A surface that mixes charged, polar and hydrophobic side chains poses a difficult chemical problem: a binder must cover the nonpolar groups while compensating the polar ones for the water they lose. The target, a receptor L-domain-containing protein from Flavobacteriaceae, presented such a surface across its strands and adjoining loops.

Target sequence: MKIKNLCALFLCLTLFNCATDDTNSEVAENIFNGDIILNSQADVDALSKFKYTKITGYLRIQTLSNLTYIHNLSALSDLTEIGGDLILENNSGLKSMESFSKLKHIGGSLILFDNGIKNLNGFLNLKSIGANLTITHNGLQNMDGLENLNSIGGQFYINQNQIGSLEMFRNVTTTLKDYIWLEMDQLESLAGLPKIGSTTASIRIAQTKIENLEAFSNLQHIEGSLELINNDHLTSLDGFDNIKSIQEKLSIRGNDVLKDLDQIHNLNILKGDLDIFGNIGLGNIDGLSKLMSIGGYADISYNDILTNLDGLVNVKTTGGRLKVESNAILSDFCGLNTLIANGGTLLDIKLNSYNPTKQNFNDGDCSK

Starting sequence of the 70-residue, two-helix minibinder: MTRKRRKKLMYQARDVDAMIGFYEWMLVFYKRDYAKDGDEDTKKKIEEIKEILEGLRKEYDDLEEEIARA

Predicted starting complex, target first:
Amino acid sequence: MKIKNLCALFLCLTLFNCATDDTNSEVAENIFNGDIILNSQADVDALSKFKYTKITGYLRIQTLSNLTYIHNLSALSDLTEIGGDLILENNSGLKSMESFSKLKHIGGSLILFDNGIKNLNGFLNLKSIGANLTITHNGLQNMDGLENLNSIGGQFYINQNQIGSLEMFRNVTTTLKDYIWLEMDQLESLAGLPKIGSTTASIRIAQTKIENLEAFSNLQHIEGSLELINNDHLTSLDGFDNIKSIQEKLSIRGNDVLKDLDQIHNLNILKGDLDIFGNIGLGNIDGLSKLMSIGGYADISYNDILTNLDGLVNVKTTGGRLKVESNAILSDFCGLNTLIANGGTLLDIKLNSYNPTKQNFNDGDCSK
Amino acid sequence: MTRKRRKKLMYQARDVDAMIGFYEWMLVFYKRDYAKDGDEDTKKKIEEIKEILEGLRKEYDDLEEEIARA
Repeated sequence: MKIKNLCALFLCLTLFNCATDDTNSEVAENIFNGDIILNSQADVDALSKFKYTKITGYLRIQTLSNLTYIHNLSALSDLTEIGGDLILENNSGLKSMESFSKLKHIGGSLILFDNGIKNLNGFLNLKSIGANLTITHNGLQNMDGLENLNSIGGQFYINQNQIGSLEMFRNVTTTLKDYIWLEMDQLESLAGLPKIGSTTASIRIAQTKIENLEAFSNLQHIEGSLELINNDHLTSLDGFDNIKSIQEKLSIRGNDVLKDLDQIHNLNILKGDLDIFGNIGLGNIDGLSKLMSIGGYADISYNDILTNLDGLVNVKTTGGRLKVESNAILSDFCGLNTLIANGGTLLDIKLNSYNPTKQNFNDGDCSK
Repeated sequence: MTRKRRKKLMYQARDVDAMIGFYEWMLVFYKRDYAKDGDEDTKKKIEEIKEILEGLRKEYDDLEEEIARA
């Protein structure tokens, strides 16, 4: 039976009544077998007499949009291990995580979403997260408290404005090999980021102040998408020098000081879309020159100083339409000659300095 | 469209897309839980997330159309 709320509290709690012993014996472990969902402060308080040290399943703590706020987790202060996920969702009244000060291991994911907590000092003894780390839309002023974390088994997803450091992860020795998502508008450096493997799932880095990507220097294969969006201080793709394949989308949008794509010069496989949009300082795309095909749609638009498409000289096919639009000074389309000769791609070229038709290409007028 | 307005719309679209990504990721967790035991509360949460995603995807598409009209 999967125990989720009051049913779990009433039936299983009576089976584990250890509080009646009068002889000063210490209870080493009080184990709850199953999953626990706590929706109210009353649900939390009902656990106080059992002093559970371990939950074998997941623990989900979520304030429903009722009048009762979860604000005090002291009933959980003896937990040393959670076998599944720890999920804290929508707890605007929860200011502190200190009740987790004995927690050493989370067998699944740690998910902190939309809580009123100001820091993570309650996790000072947390050593392992078996799966994903997700920290998004909390009231955090810092992420202090994770400094003793040694392992993260899955995804690394941080979306926290106001937070400018990843140094609290400096002691993580496990390698990130899954989704990596960083959206941190005060982040100036990837210092402290756990080691990146040679293969990952999707990577998204958005709205940061980072200046390079050197933390990714081991990365060769992305089994998902690569997205770099609105990184206003990113002048180059330093760190992506060894990337050979992307199995979904490559998206480079709104990186205003990115000058070129030179570091991705080893990319030869792109199975999804190509999206190069609104990079106002991008002078060329020569870094794409090993690319033989684009598996999906291609969009090259609003790149104000892009003068040519020479990075596409070896692209023979696309999986969808090629759109080249609103690149204010783009007049040299000769990088598309191979693609046009193969004949299978629908072109949408407009609002550039020169806008060759298919006939213009056939006539040798690929540039002005 | 001005460069400033285009940048503002891109920030708005990025925020919506981040919420889409988060809910898609949460949907993975709830589907795994449902596959274990078929729990009706888990099924309700799955359907709620799907409705949220439908709304967010429409909002994202509308923003991308506005960006494209430049």

All structures and binding outcomes described here were computed rather than measured. Each candidate was made from, and compared with, the best design so far, termed the reference.

## Candidate 1: Trp25→Met

Trp25→Met, compared with the starting design, was predicted to enhance affinity. In the binder's first helix, tryptophan had lain against target Ile111, Asn132 and Thr134 and hydrogen-bonded to Gln155. Methionine kept only Thr134, while binder Tyr23 gained contact with target Phe113 and binder Ala70 lost its backbone hydrogen bond to target Tyr302. A slimmer, flexible side chain may have let the helix settle better. This candidate became the reference.

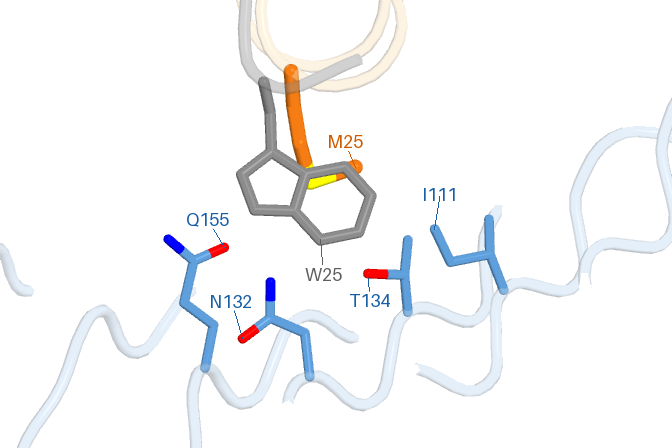
Trp25→Met beside target Ile111, Asn132, Thr134 and Gln155, with the old side chain gray, the new one orange and target residues blue. These views use one predicted model apiece and draw its polar contacts as dashes; a bond that most other predictions lack is treated as absent in the text.

## Candidate 2: Met10→Trp

Relative to the reference, Met10→Trp was predicted to bind far worse. Methionine, in the first helix, had rested against target Arg253 and Phe277, whereas the variant could not be placed reliably on the target. The rigid indole was perhaps too large for that space, and methionine was retained.

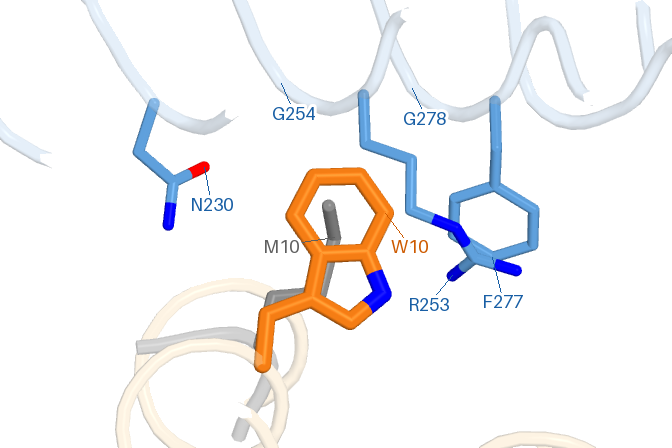
Met10→Trp with target Asn230, Arg253 and Phe277.

## Candidate 3: Asp33→Pro

Where Asp33→Pro was made, predicted affinity fell sharply. Aspartate had contacted target Tyr58 and formed a salt bridge with Arg60; with proline, no dependable binding arrangement emerged. Proline lacks a backbone amide hydrogen and plausibly disrupted the first helix. The edit was discarded.

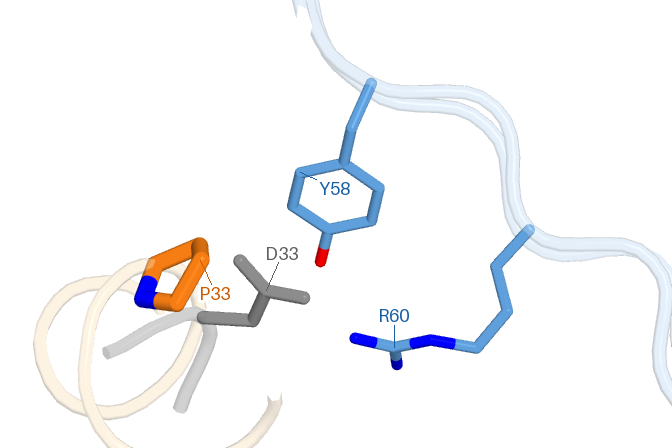
Asp33→Pro, superimposed on the earlier design's pose, with target Tyr58 and Arg60.

## Candidate 4: Ala70→Pro

For Ala70→Pro, the computed verdict was an improved binder. The terminal alanine had only grazed target Tyr302. Proline lay against target Leu351, and the backbone of binder Arg69 gained a hydrogen bond to target Tyr302. Here, beyond the helices, the ring probably steadied the tail while supplying nonpolar surface. The edit was carried forward.

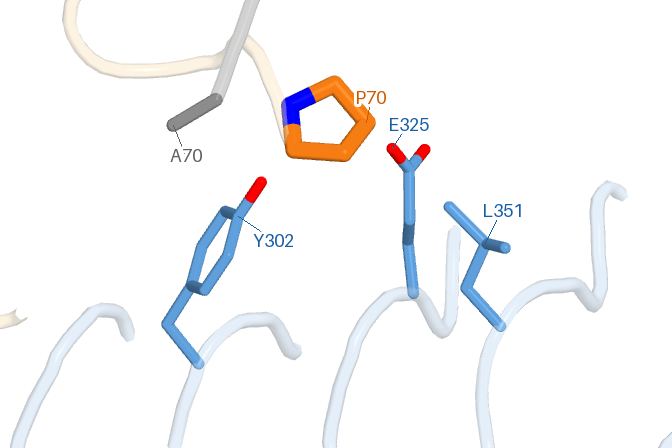
Ala70→Pro with target Tyr302, Glu325 and Leu351.

## Candidate 5: Asp15→Lys

According to the structural model, Asp15→Lys decreased binding. Although close to the like charge of target Glu183, this first-helix aspartate had hydrogen-bonded to target Gln207. Lysine found no steady partner, binder Tyr11 lost its contacts with target Asn230 and Asp232, and binder Ala68 lost its backbone bond to target Tyr302. The polar network apparently mattered more than the repulsion, and aspartate stayed.

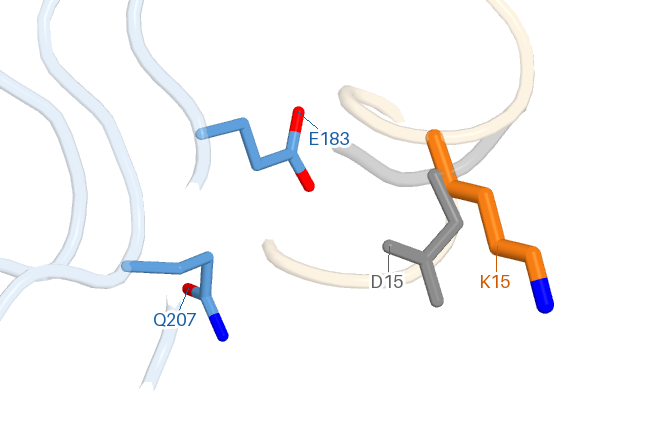
Asp15→Lys with target Glu183 and Gln207.

## Candidate 6: Arg69→Glu

Arg69→Glu, compared with the reference, was predicted to preserve affinity. Both residues bonded to target Tyr302 through the backbone of the binder's tail, which may explain why reversing the charge mattered little. The reference was unchanged.

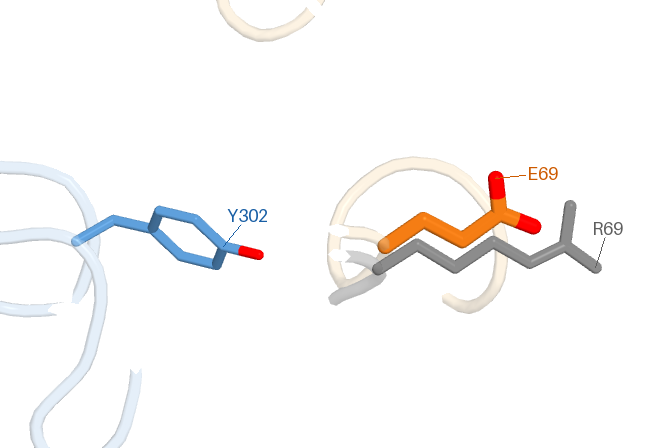
Arg69→Glu with target Tyr302.

## Candidate 7: Tyr11→Lys

Relative to the reference, Tyr11→Lys was expected to bind worse. From the first helix, tyrosine had covered target Gln207 and Asn230 and hydrogen-bonded to Asp232. Lysine retained only Gln207, suggesting that a positive charge could not replace the ring and its hydroxyl, even near an acid. Tyrosine was kept.

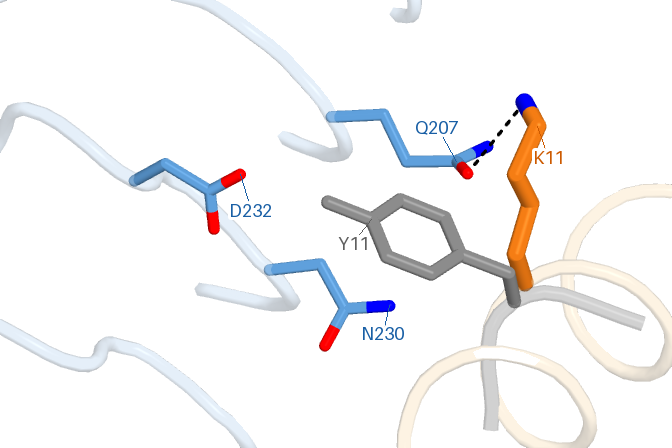
Tyr11→Lys with target Gln207, Asn230 and Asp232.

## Candidate 8: Asp33→Val

With Asp33→Val, modelled affinity declined. Valine still touched target Tyr58 but lost the salt bridge to Arg60. Among other shifts, binder Arg32 lost its pairing with target Asp85, and binder Met10 left target Arg253. A nonpolar, β-branched residue may have suited neither this charged patch nor the helix, and the edit was dropped.

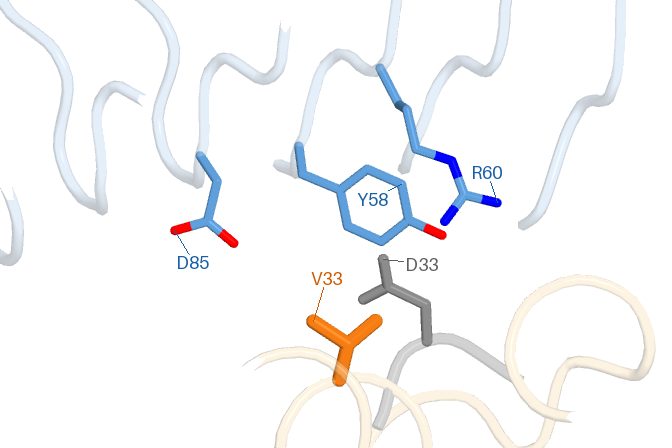
Asp33→Val with target Tyr58, Arg60 and Asp85.

## Candidate 9: Arg69→Tyr

The Arg69→Tyr variant was predicted to be an impaired binder. Tyrosine merely brushed target Arg321 and Lys323. The backbone bonds from binder positions 68 and 69 to target Tyr302 disappeared, as did the contact of binder Pro70 with target Leu351. The aromatic ring seemingly displaced the tail, and it was not adopted.

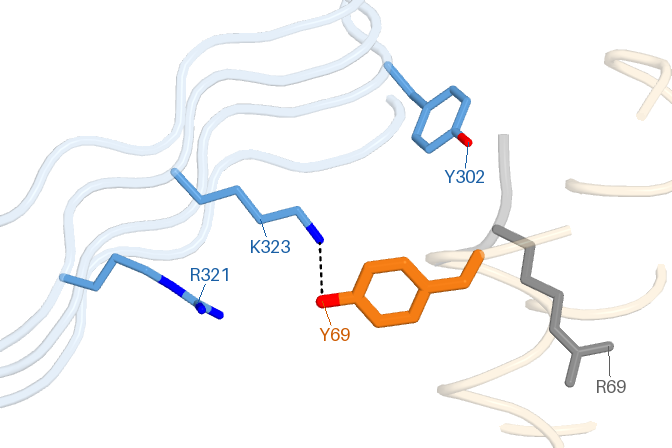
Arg69→Tyr with target Tyr302, Arg321 and Lys323.

## Candidate 10: Asp37→Gly

In the model, Asp37→Gly left binding essentially unaffected. Neither residue, late in the first helix, held a persistent target contact, consistent with this indifference. Binder Arg6 lost contact with target Phe277 at no evident cost. The reference stood.

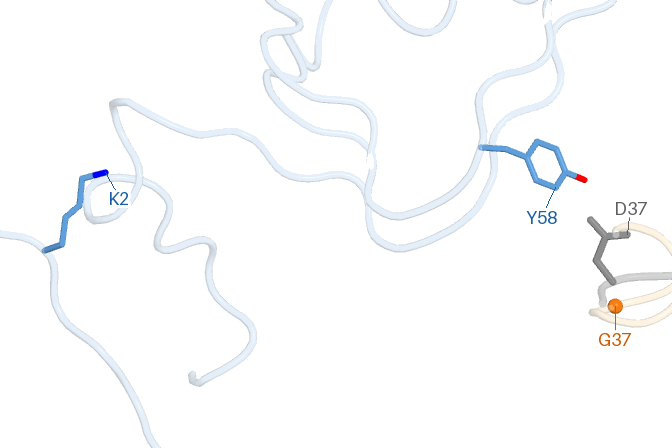
Asp37→Gly with target Lys2 and Tyr58.

## Candidate 11: Arg14→Ser

Arg14→Ser was predicted to enhance affinity over the reference. This first-helix arginine had formed a salt bridge with target Glu183 and contacted Ala206, Gln207 and Ile229, but also pressed against the like-charged target Arg204. Serine hydrogen-bonded to target Glu183, Arg204 and Gln207. Nearby, binder Asp17 settled against target Arg204, and the backbone of binder Met10 bonded to target Asn230. A small, neutral hydroxyl probably relieved both crowding and repulsion. This candidate became the reference.

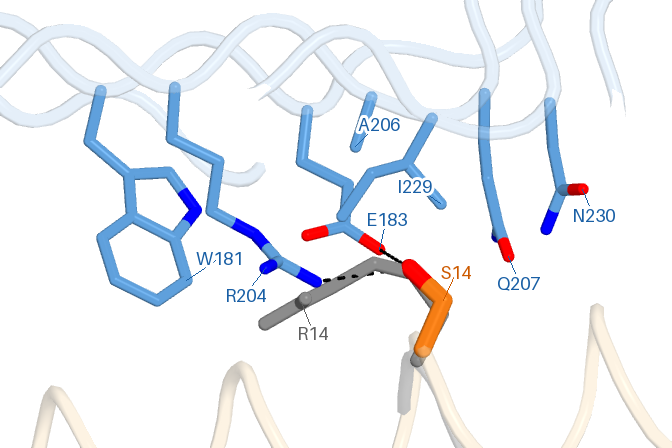
Arg14→Ser with target Glu183, Arg204, Ala206, Gln207 and Ile229.

## Candidate 12: Met25→Gln

Relative to the new reference, Met25→Gln was expected to bind about equally well. Packing against target Thr134 gave way to a hydrogen bond with target Gln155, apparently an even exchange between flexible side chains of similar size. Methionine remained.

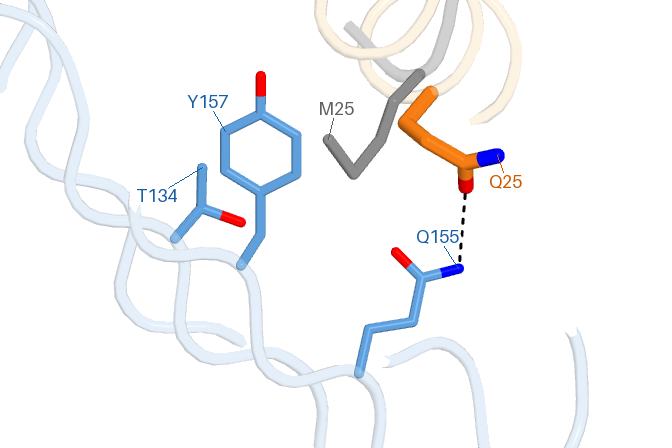
Met25→Gln with target Thr134, Gln155 and Tyr157.

## Candidate 13: Asp41→Thr

Where Asp41→Thr was made, predicted affinity was preserved. In the second helix, aspartate had paired with target Lys2 and hydrogen-bonded to Asn39. Threonine instead touched target Leu64, while binder Asp37 gained a hydrogen bond to target Tyr58, perhaps offsetting the losses. The edit was not carried forward.

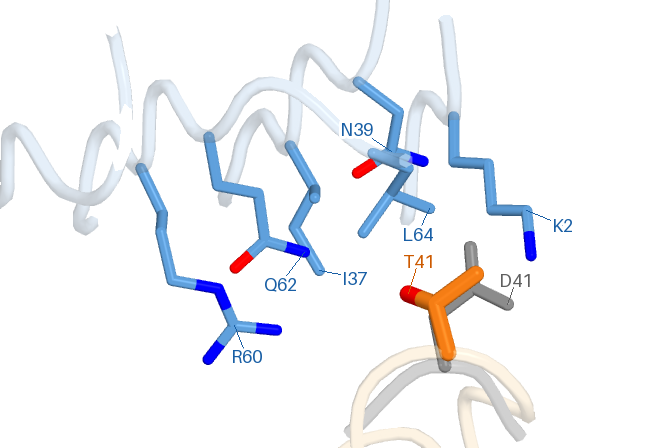
Asp41→Thr with target Lys2, Asn39 and Leu64.

## Candidate 14: Tyr30→Phe

For Tyr30→Phe, the computed verdict was an equivalent binder. The first-helix ring stayed against target Arg60 but, without its hydroxyl, no longer bonded to target Glu89. Binder Asp33 also lost its salt bridge to target Arg60, so neither polar interaction appeared essential. The reference kept tyrosine.

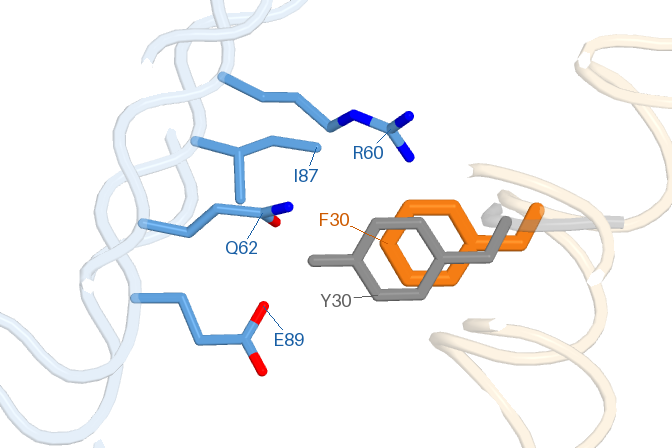
Tyr30→Phe with target Arg60 and Glu89.

## Candidate 15: Tyr30→Phe, Asp41→Glu, Arg69→Met

According to the model, Tyr30→Phe, Asp41→Glu and Arg69→Met together left binding about the same. Phenylalanine brought the same losses as it had alone. Glutamate reproduced aspartate's interactions with target Lys2 and Asn39, and methionine maintained the backbone bond to target Tyr302. The chemistry was thus largely conserved, and none of the edits was retained.

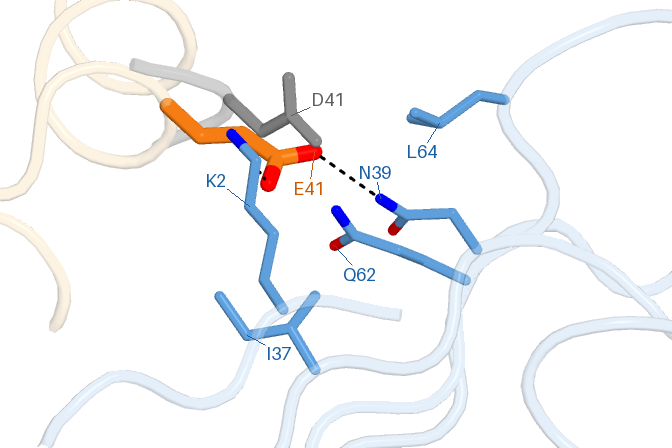
Asp41→Glu with target Lys2 and Asn39.

## Candidate 16: Tyr23→Trp, Phe29→Ile, Asp33→His

Tyr23→Trp, Phe29→Ile and Asp33→His, all in the first helix, were jointly predicted to enhance affinity. Tryptophan kept tyrosine's contact with target Phe113. Phenylalanine had rested on target Ser109 and Ile111, whereas isoleucine only skimmed Asp85, Ile87 and Ile111. Histidine gave up the salt bridge but lay against target Tyr58 and Arg60, and hydrogen-bonded to target Asp85, previously a like-charged neighbor. Binder Lys36 and Asp37 also engaged target Asp35 and Tyr58, respectively. Replacing repulsion with a hydrogen bond may have helped, but no edit was tested alone, so none could be credited. All three entered the reference.

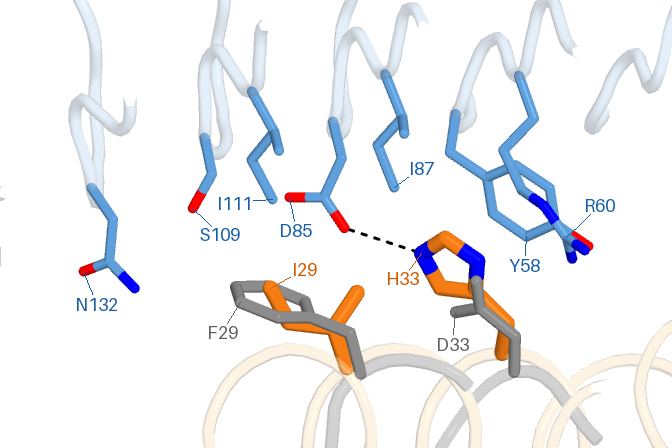
Asp33→His and Phe29→Ile with target Tyr58, Arg60, Asp85, Ile87, Ser109 and Ile111.

## Candidate 17: Arg3→Lys

Relative to that reference, Arg3→Lys was predicted to bind much the same. At the start of the first helix, lysine lost arginine's packing against target Ile280 but kept the salt bridge to Asp304, suggesting that the charge sufficed. Arginine was retained.

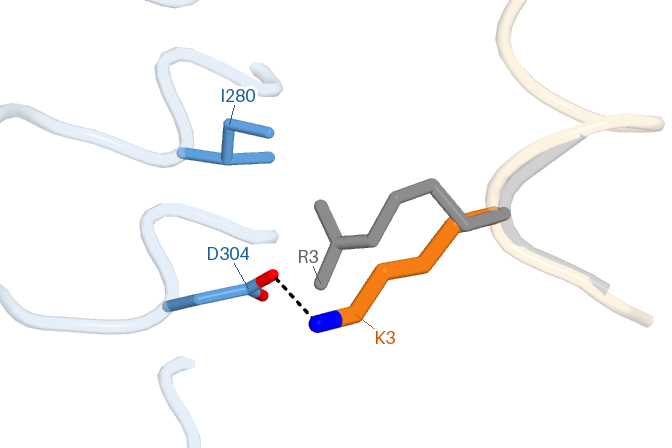
Arg3→Lys with target Ile280 and Asp304.

## The best design and the site's preferences

Candidate 16 was the best overall and was predicted to bind far better than the start. It carried Arg14→Ser, Tyr23→Trp, Trp25→Met, Phe29→Ile, Asp33→His and Ala70→Pro.

Final sequence: MTRKRRKKLMYQASDVDAMIGFWEMMLVIYKRHYAKDGDEDTKKKIEEIKEILEGLRKEYDDLEEEIARP

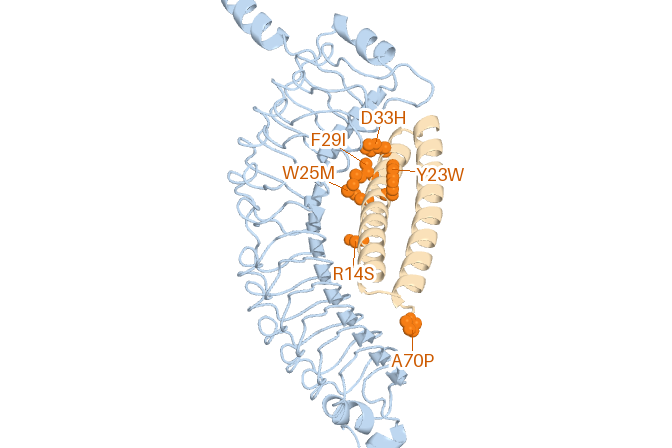
The final complex, with the target pale blue, the binder pale orange and side chains differing from the start shown as orange spheres.

The first helix carried most of the modelled interface. Binder Lys7 paired with target Asp232 and Asp256, binder Asp17 paired with target Arg204, and binder Phe22 covered target Phe113, Thr134 and Thr136. From the second helix, Lys45, Glu64 and Ile67 met target Glu89, Arg253 and Phe277, respectively. None of these binder positions was varied.

Among the binder positions tested, the predictions favored methionine at 10, tyrosine at 11, a small hydrogen-bonding residue at 14, aspartate at 15, a slender, flexible side chain at 25 and proline at 70. They favored histidine at 33 in combination with tryptophan at 23 and isoleucine at 29. They tolerated arginine or lysine at 3, tyrosine or phenylalanine at 30, glycine at 37, an acid or threonine at 41, and flexible residues of differing charge at 69. They disfavored lysine at 11 or 15, valine at 33 and tyrosine at 69, and most strongly a bulky tryptophan at 10 or a proline within the helix at 33.